Researcher: The target is a cupin type-2 domain-containing protein from Prochlorococcus, with this sequence: MLQKIFSLIAFMAFSLMSYAPSAIAVEDKPPVDVQELFTSTKPIYGESFTYPEGKGEMRLYKVDVQPGGIVPLHFHEAPLTSYIEEGQLTLKTKKGKSTTFREGDSFVLSADTPPHTMANNGKVPAVMWVTVAAAEGVPTLTNVEG

The starting minibinder is: GLSRALAAARAMAKAFDVGPDETEFMIEVLEEVLQQYEDSVAESDDEEDNELTRNNIARTRLNIAALRQLLPELQ

Predicted complex (target, then binder):
């Protein structure tokens, strides 16, 4: 038991000498680190949005889209915030506007956002996280032909 | 293959209540995506990257084919 502990310590000490002090300078992280990633009062292609009336219902989705995959044409009746964790997704409206969101991007969609698709025209799977500030009975996605 | 892609397209169409006009728009979008992939392969000599893109071309063509086969079922 003691010899195994000494061997581990000697290995760690040898690794420290091999990498020099600057290579072993693993910075201490604070116990809590808060970074604001995104804030906005404006949806894509719009000026503002409002929350729906009624009892609130927050929803969280993970959306995975393979390259050449597409989320069907739809619109929203409640505002949402999206975050692209991996890959990219292109939003395209029936009026021809097109915006590509890439890894690290955030955006807002709302009821004022025209009907649109989301397609993966990138080379790798896309992962998007969506938080919806809805109300009970208000759908996350609404069919255009409804 | 196509039978799996068609089954997925039918399930998606039911879940989103997708009609024929929406399906035609989705095909249009995917045709543009396909063109972008084909242009990428034509303009690049990075064979490893091109092999990945060719797989994406195949998937995109399959999705388009499934939507085209679904379209008459919605009309």
């Amino acid at each position: 038991m003691l010899q195994k502990i000494f061997s581990l310590i000697a290995f760690m000490a040898f690794s420290l000498m091999s990498y020099a002090p600057s290579a072993i300078a693993v910075e201490d992280k604070p116990p809590v680190d808060v970074q604001e990633l995104f804030t906005s009062t404006k949806p894509i292609y719009g000026e503002s949005f409002t929350y729906p009336e009624g009892k609130g219902e927050m929803r969280l989705y993970k959306v995975d889209v393979q390259p050449g995959g597409i989320v069907p044409l739809h619109f929203h009746e409640a505002p949402l915030t999206s975050y692209i964790e991996e890959g990219q997704l292109t939003l395209k409206t029936k009026k021809g506007k097109s915006t590509t969101f890439r890894e690290g991007d955030s955006f807002v969609l709302s009821a004022d956002t025209p009907p649109h698709t989301m397609a993966n025209n990138g080379k790798v799977p896309a992962v998007m996280w969506v938080t919806v500030a809805a109300a009970e009975g208000v759908p996350t996605l609404t069919n255009v032909e409804g | 293959g196509l039978s799996r892609a068609l089954a997925a397209a039918r399930a998606m169409a039911k879940a989103f209540d997708v009609g024929p006009d929406e399906t035609e728009f989705m095909i249009e979008v995917l045709e543009e995506v396909l063109q972008q992939y084909e242009d990428s392969v034509a303009e690049s000599d990075d064979e490893e990257d091109n092999e990945l893109t060719r797989n994406n071309i195949a998937r995109t063509r399959l999705n388009i084919a499934a939507l085209r086969q679904l379209l008459p079922e919605l009309q």

Modeller: All structures and binding effects here are computed, and none has been tested experimentally.

Researcher: What does the binder mutation M26Q do in the first round?

Modeller: It is predicted to improve binding and becomes the running best. On helix 2, glutamine keeps methionine's packing against the target's Ile70 and Pro72 and adds a hydrogen bond to its Leu73 backbone. Pairing an amide with exposed backbone may explain the gain.

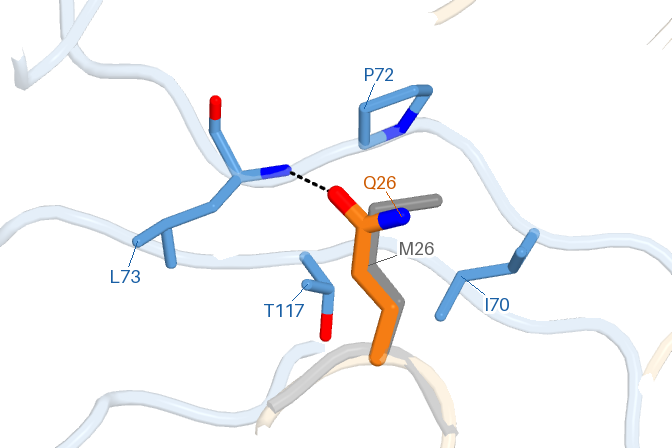
M26Q beside target Ile70, Pro72 and Leu73, with the old side chain gray, the new one orange and target residues blue. Each close-up shows one of several predicted models, with close polar atoms joined by dashes; the text goes by what most predictions agree on, which may be fewer bonds.

Researcher: With Gln26 in place, what about F16Q on helix 1?

Modeller: That is expected to hurt badly, so Phe16 stays. Its ring lies against the target's Val71, Pro72, His74 and Leu141, whereas Gln16 offers only a hydrogen bond from its backbone to target Asn143. Uncovering this largely hydrophobic patch is the likely cost.

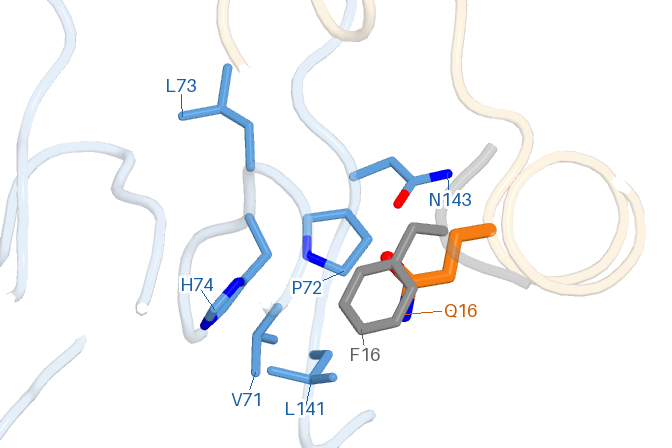
F16Q with target Val71, Pro72, His74, Leu141 and Asn143.

Researcher: How does T60N on helix 3 fare?

Modeller: It is predicted to impair binding severely and is dropped. Threonine rests on target Gly68, which asparagine hardly reaches. Binder Asn63 and Gln26 also lose their hydrogen bonds to the target backbone, at Gly68 and Leu73 respectively. Glycine allows a close approach, which compact threonine may suit better.

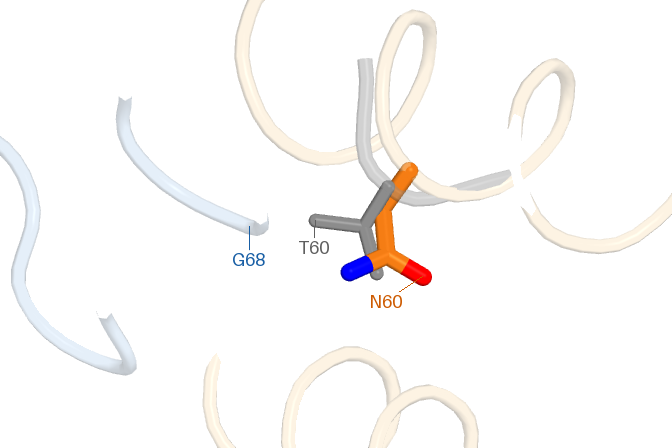
T60N opposite target Gly68.

Researcher: And D17P, in the loop after helix 1?

Modeller: No real change is expected, so Asp17 remains. Its packing on target Asn143 gives way to a hydrogen bond from proline's backbone, and a negative charge near target Glu145 disappears. Binder Phe16 gains the target's Thr142 and Asn143 but loses Val71, so gains and losses may cancel.

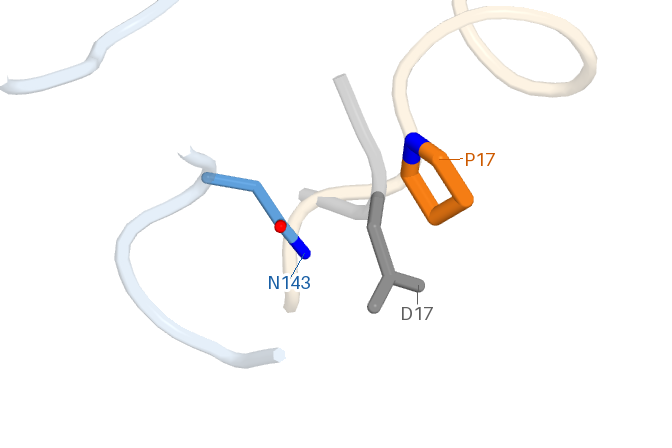
D17P next to target Asn143.

Researcher: What happens with E22N on helix 2?

Modeller: This is expected to help, making E22N/M26Q the running best. Glutamate lies against the target's Leu73 and Glu145, bringing negative charges together. Asparagine leaves Glu145, stays against Leu73 and hydrogen-bonds to its backbone. Both charge relief and the new bond could contribute, and this round cannot separate them.

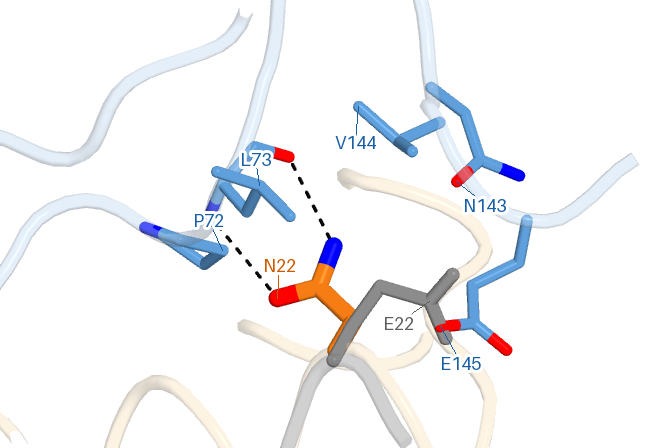
E22N with target Pro72, Leu73 and Glu145.

Researcher: On that background, what does F16L do?

Modeller: Predicted binding is about the same, and Phe16 is retained. Leucine gives up the ring's contact with target Val71 but still covers the target's Pro72 and Leu141. That suggests hydrophobic coverage matters more here than aromaticity.

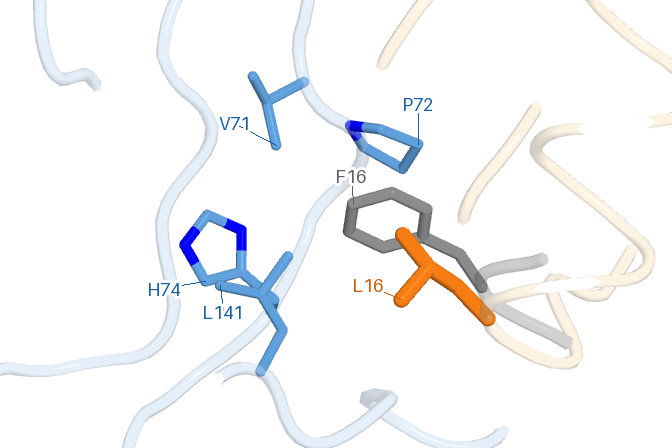
F16L among target Val71, Pro72 and Leu141.

Researcher: And F16Y at the same position?

Modeller: It is predicted to impair binding and is set aside. Tyrosine loses phenylalanine's packing on the target's Val71, Pro72 and Leu141, and instead bonds through its own backbone to target Asn143, as glutamine does. The hydroxyl may be hard to accommodate on a patch that accepts nonpolar phenylalanine and leucine.

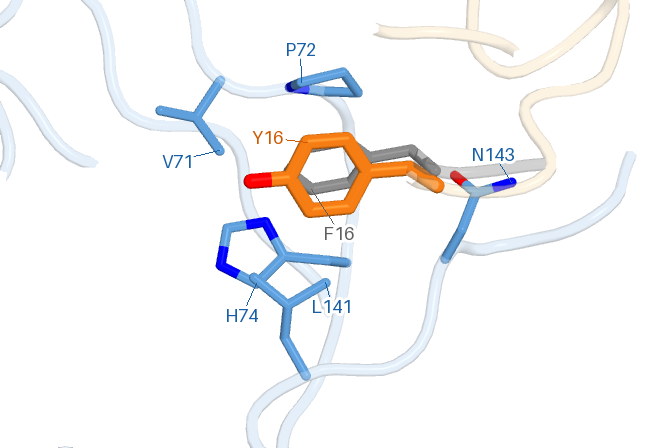
F16Y with target Val71, Pro72, Leu141 and Asn143.

Researcher: What comes of R59K on helix 3?

Modeller: It is expected to be neutral, leaving the running best unchanged. Arginine lies against target Pro67 and hydrogen-bonds to its backbone, while lysine only grazes it. Those arginine contacts apparently contribute little.

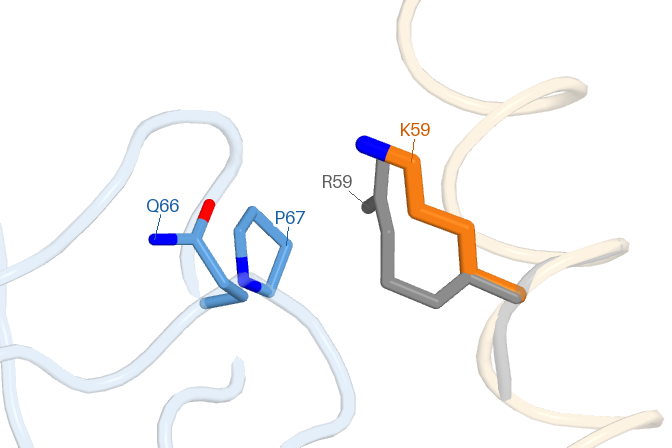
R59K near target Gln66 and Pro67.

Researcher: How about Y37K on helix 2?

Modeller: That mutation is expected to hurt and is not kept. Tyrosine covers the target's Asn121 and Gly122 and bonds to the backbone of Asn120 and Gly122. Lysine bonds to the target backbone at Asn121 and Gly122 but loses the packing. Binder Asp49, Arg59 and Thr60 also lose contacts, so the cost may involve a disturbed helix 3.

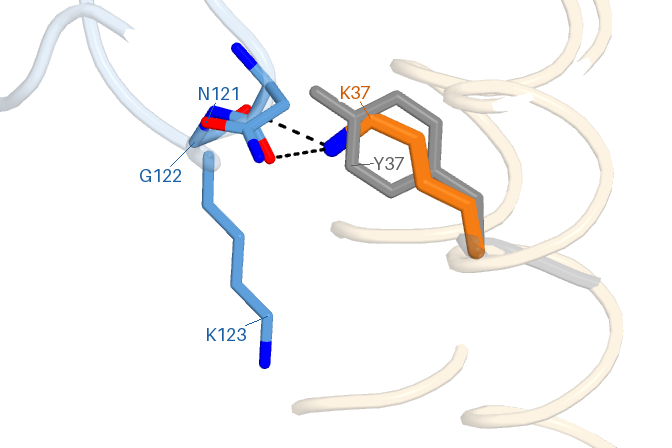
Y37K near target Asn121, Gly122 and Lys123, with the old binder laid onto the new pose.

Researcher: What does R59T give?

Modeller: Binding is predicted to hold steady, and Arg59 stays. Short, uncharged threonine loses arginine's hydrogen bond to the target's Pro67 backbone and scarcely meets that residue. Neither length nor positive charge seems necessary here.

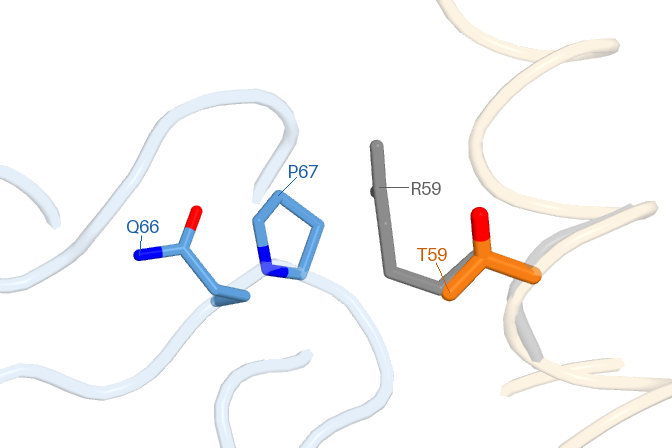
R59T beside target Gln66 and Pro67.

Researcher: And the round with Y37Q?

Modeller: Little difference is expected, so Tyr37 remains. Glutamine gives up tyrosine's packing and hydrogen bonds along target Asn120 to Gly122, and only brushes target Gly68. Losing the ring therefore cannot by itself explain lysine's result. The helix 3 contacts survive here, and glutamine brings no positive charge toward target Lys123, either of which might account for the difference.

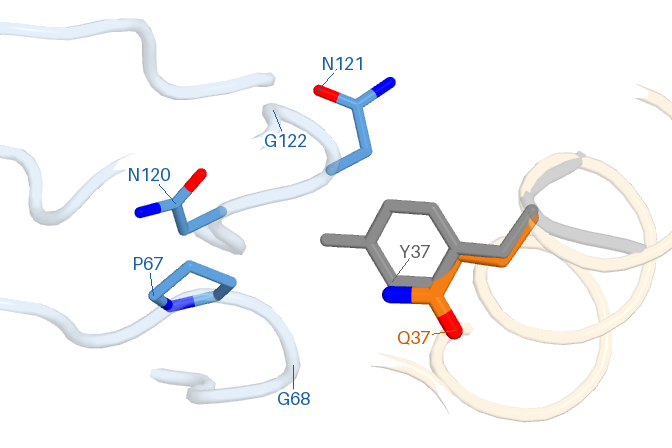
Y37Q with target Gly68, Asn120, Asn121 and Gly122.

Researcher: What is the effect of V29L, in the middle of helix 2?

Modeller: It is predicted to impair binding, and Val29 is kept. Leucine still meets target Ile70 and also reaches target Lys92, while binder Ser40 gains a hydrogen bond to target Lys123. These added contacts do not explain the decline, though the larger side chain may fit less comfortably.

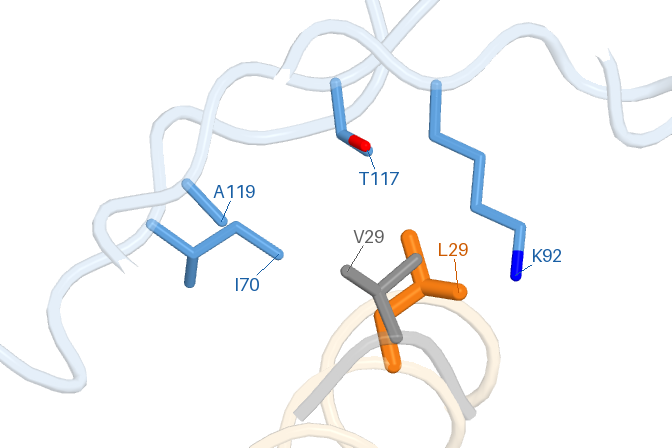
V29L facing target Ile70 and Lys92.

Researcher: Next door, what about L30M?

Modeller: It is expected to hurt, so Leu30 stays. Both side chains lie against target Ile70, but with methionine, binder Thr60 and Asn63 lose their hold on target Gly68. New contacts elsewhere, including a bond from binder Tyr37 to that glycine's backbone, apparently fail to compensate. Leucine's branched shape may help seat helix 3.

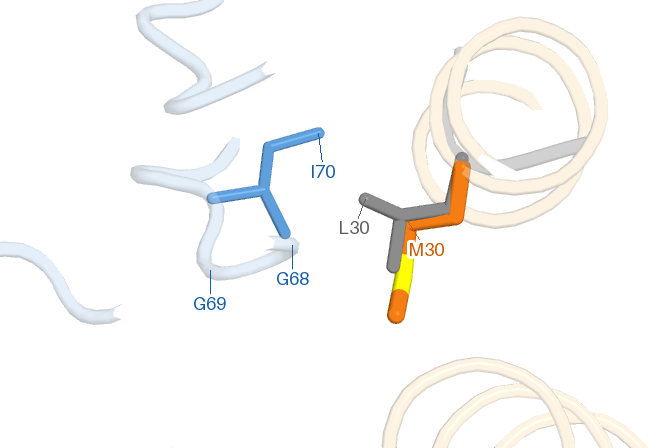
L30M alongside target Gly68, Gly69 and Ile70.

Researcher: How does R59Q compare with the running best?

Modeller: It comes out level in predicted binding and is not adopted. Glutamine makes only glancing contact with target Pro67, without arginine's packing or hydrogen bond. Together with lysine and threonine, it points to a tolerant position.

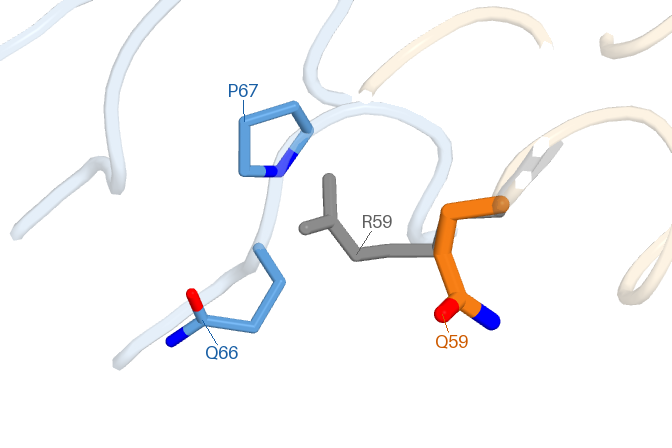
R59Q near target Gln66 and Pro67.

Researcher: What follows from L30H?

Modeller: This is predicted to impair binding sharply and is discarded. Histidine touches target Ile70 as leucine does, but binder Gln26 loses its contact there, and binder Asp17 comes near the like-charged target Glu145. As with methionine, binder Thr60 and Asn63 let go of target Gly68. A rigid, polar ring probably suits this hydrophobic spot even less than a flexible, nonpolar chain.

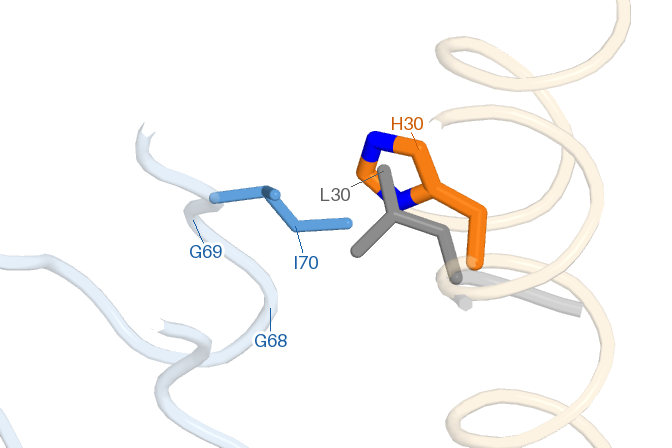
L30H with target Gly68, Gly69 and Ile70.

Researcher: And E32A on helix 2?

Modeller: It is expected neither to help nor to hurt, so Glu32 remains. Alanine removes the salt bridge to target Lys92 and hardly contacts it, while binder Gln36 engages target Asn121 more closely. That may compensate, or the bridge may be worth little, as is common where water competes for the charges.

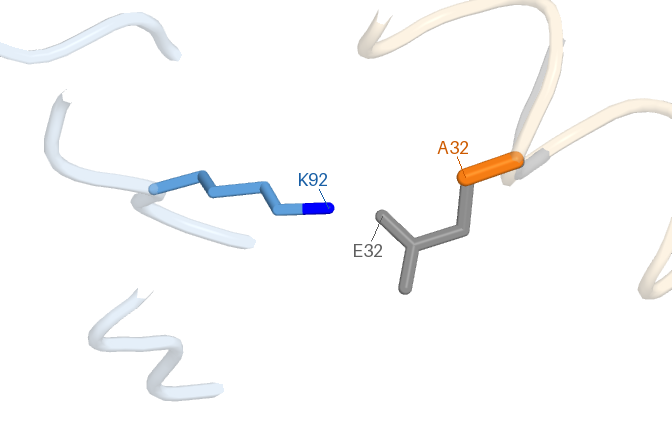
E32A opposite target Lys92.

Researcher: What does L52A do on helix 3?

Modeller: Predicted binding is essentially unchanged, and Leu52 is retained. Leucine leans on target Lys123, while alanine has no lasting contact with the target. Packing against that flexible lysine appears dispensable at this position.

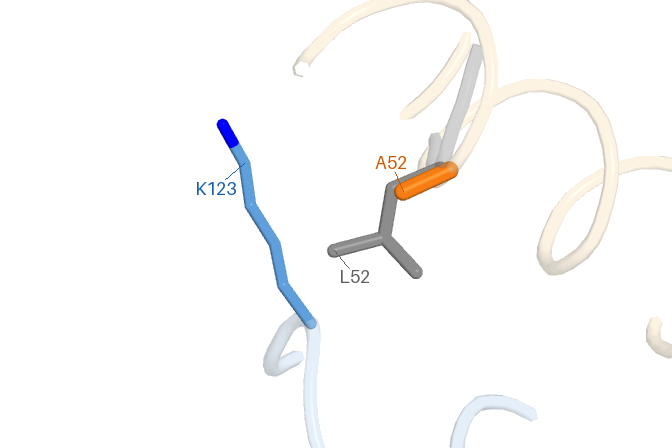
L52A beside target Lys123.

Researcher: How does N56Q fare, a turn along that helix?

Modeller: It is expected to hurt, so Asn56 stays. Glutamine preserves the packing on target Pro67 and the bond to the target's Lys123 backbone, and binder Thr53 gains contact with that lysine. However, binder Arg59 loses its bond to target Pro67, and binder Thr60 leaves target Gly68. The extra methylene may displace the helix. Since position 59 is tolerant, the Thr60 loss looks more relevant.

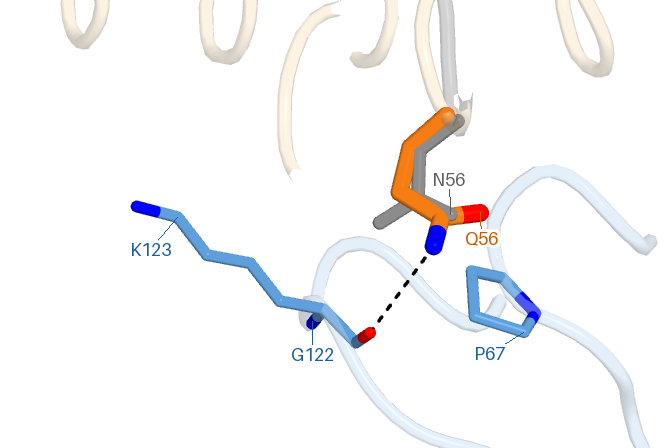
N56Q with target Pro67, Gly122 and Lys123.

Researcher: Which design is best overall?

Modeller: E22N/M26Q, which is predicted to improve binding greatly over the start and has a confidently modelled interface. Its sequence is: GLSRALAAARAMAKAFDVGPDNTEFQIEVLEEVLQQYEDSVAESDDEEDNELTRNNIARTRLNIAALRQLLPELQ

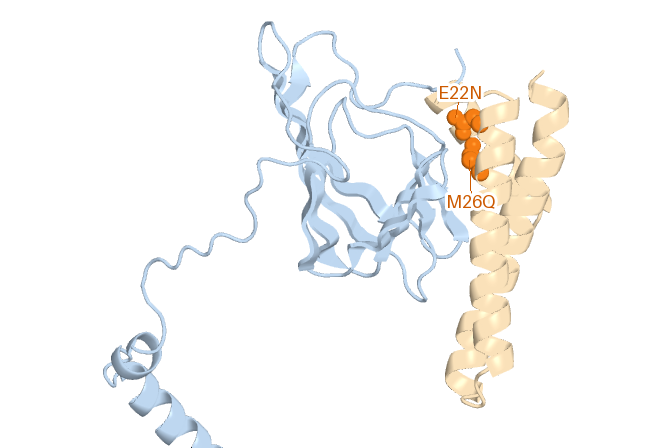
The final complex, with the target pale blue, the binder pale orange and the E22N/M26Q side chains as orange spheres.

Researcher: What does this target want from a binder?

Modeller: The predictions favor neutral amides at binder positions 22 and 26, beside the target's stretch from Ile70 to Leu73. Asn22 bonds to the Leu73 backbone and avoids placing an acid by target Glu145. Gln26 packs against Ile70 and Pro72, though its own backbone bond is absent from the final model.

They also favor hydrophobic side chains of particular shapes: phenylalanine or leucine at binder position 16 over target Pro72 and Leu141, and binder Val29 and Leu30 against target Ile70. On helix 3, short Asn56 and Thr60 are preferred. Every mutation that loosens Thr60 from target Gly68 is predicted to impair binding, although each changes other contacts too. Binder positions 17, 32, 52 and 59 tolerate the replacements tried, and position 37 accepts glutamine as well as tyrosine.

The models argue against polar groups at 16, methionine or histidine at 30, lysine at 37, asparagine at 60 and lengthening 29 or 56. Keeping or adding a local contact seems insufficient when the side chain fits poorly or unseats its neighbors.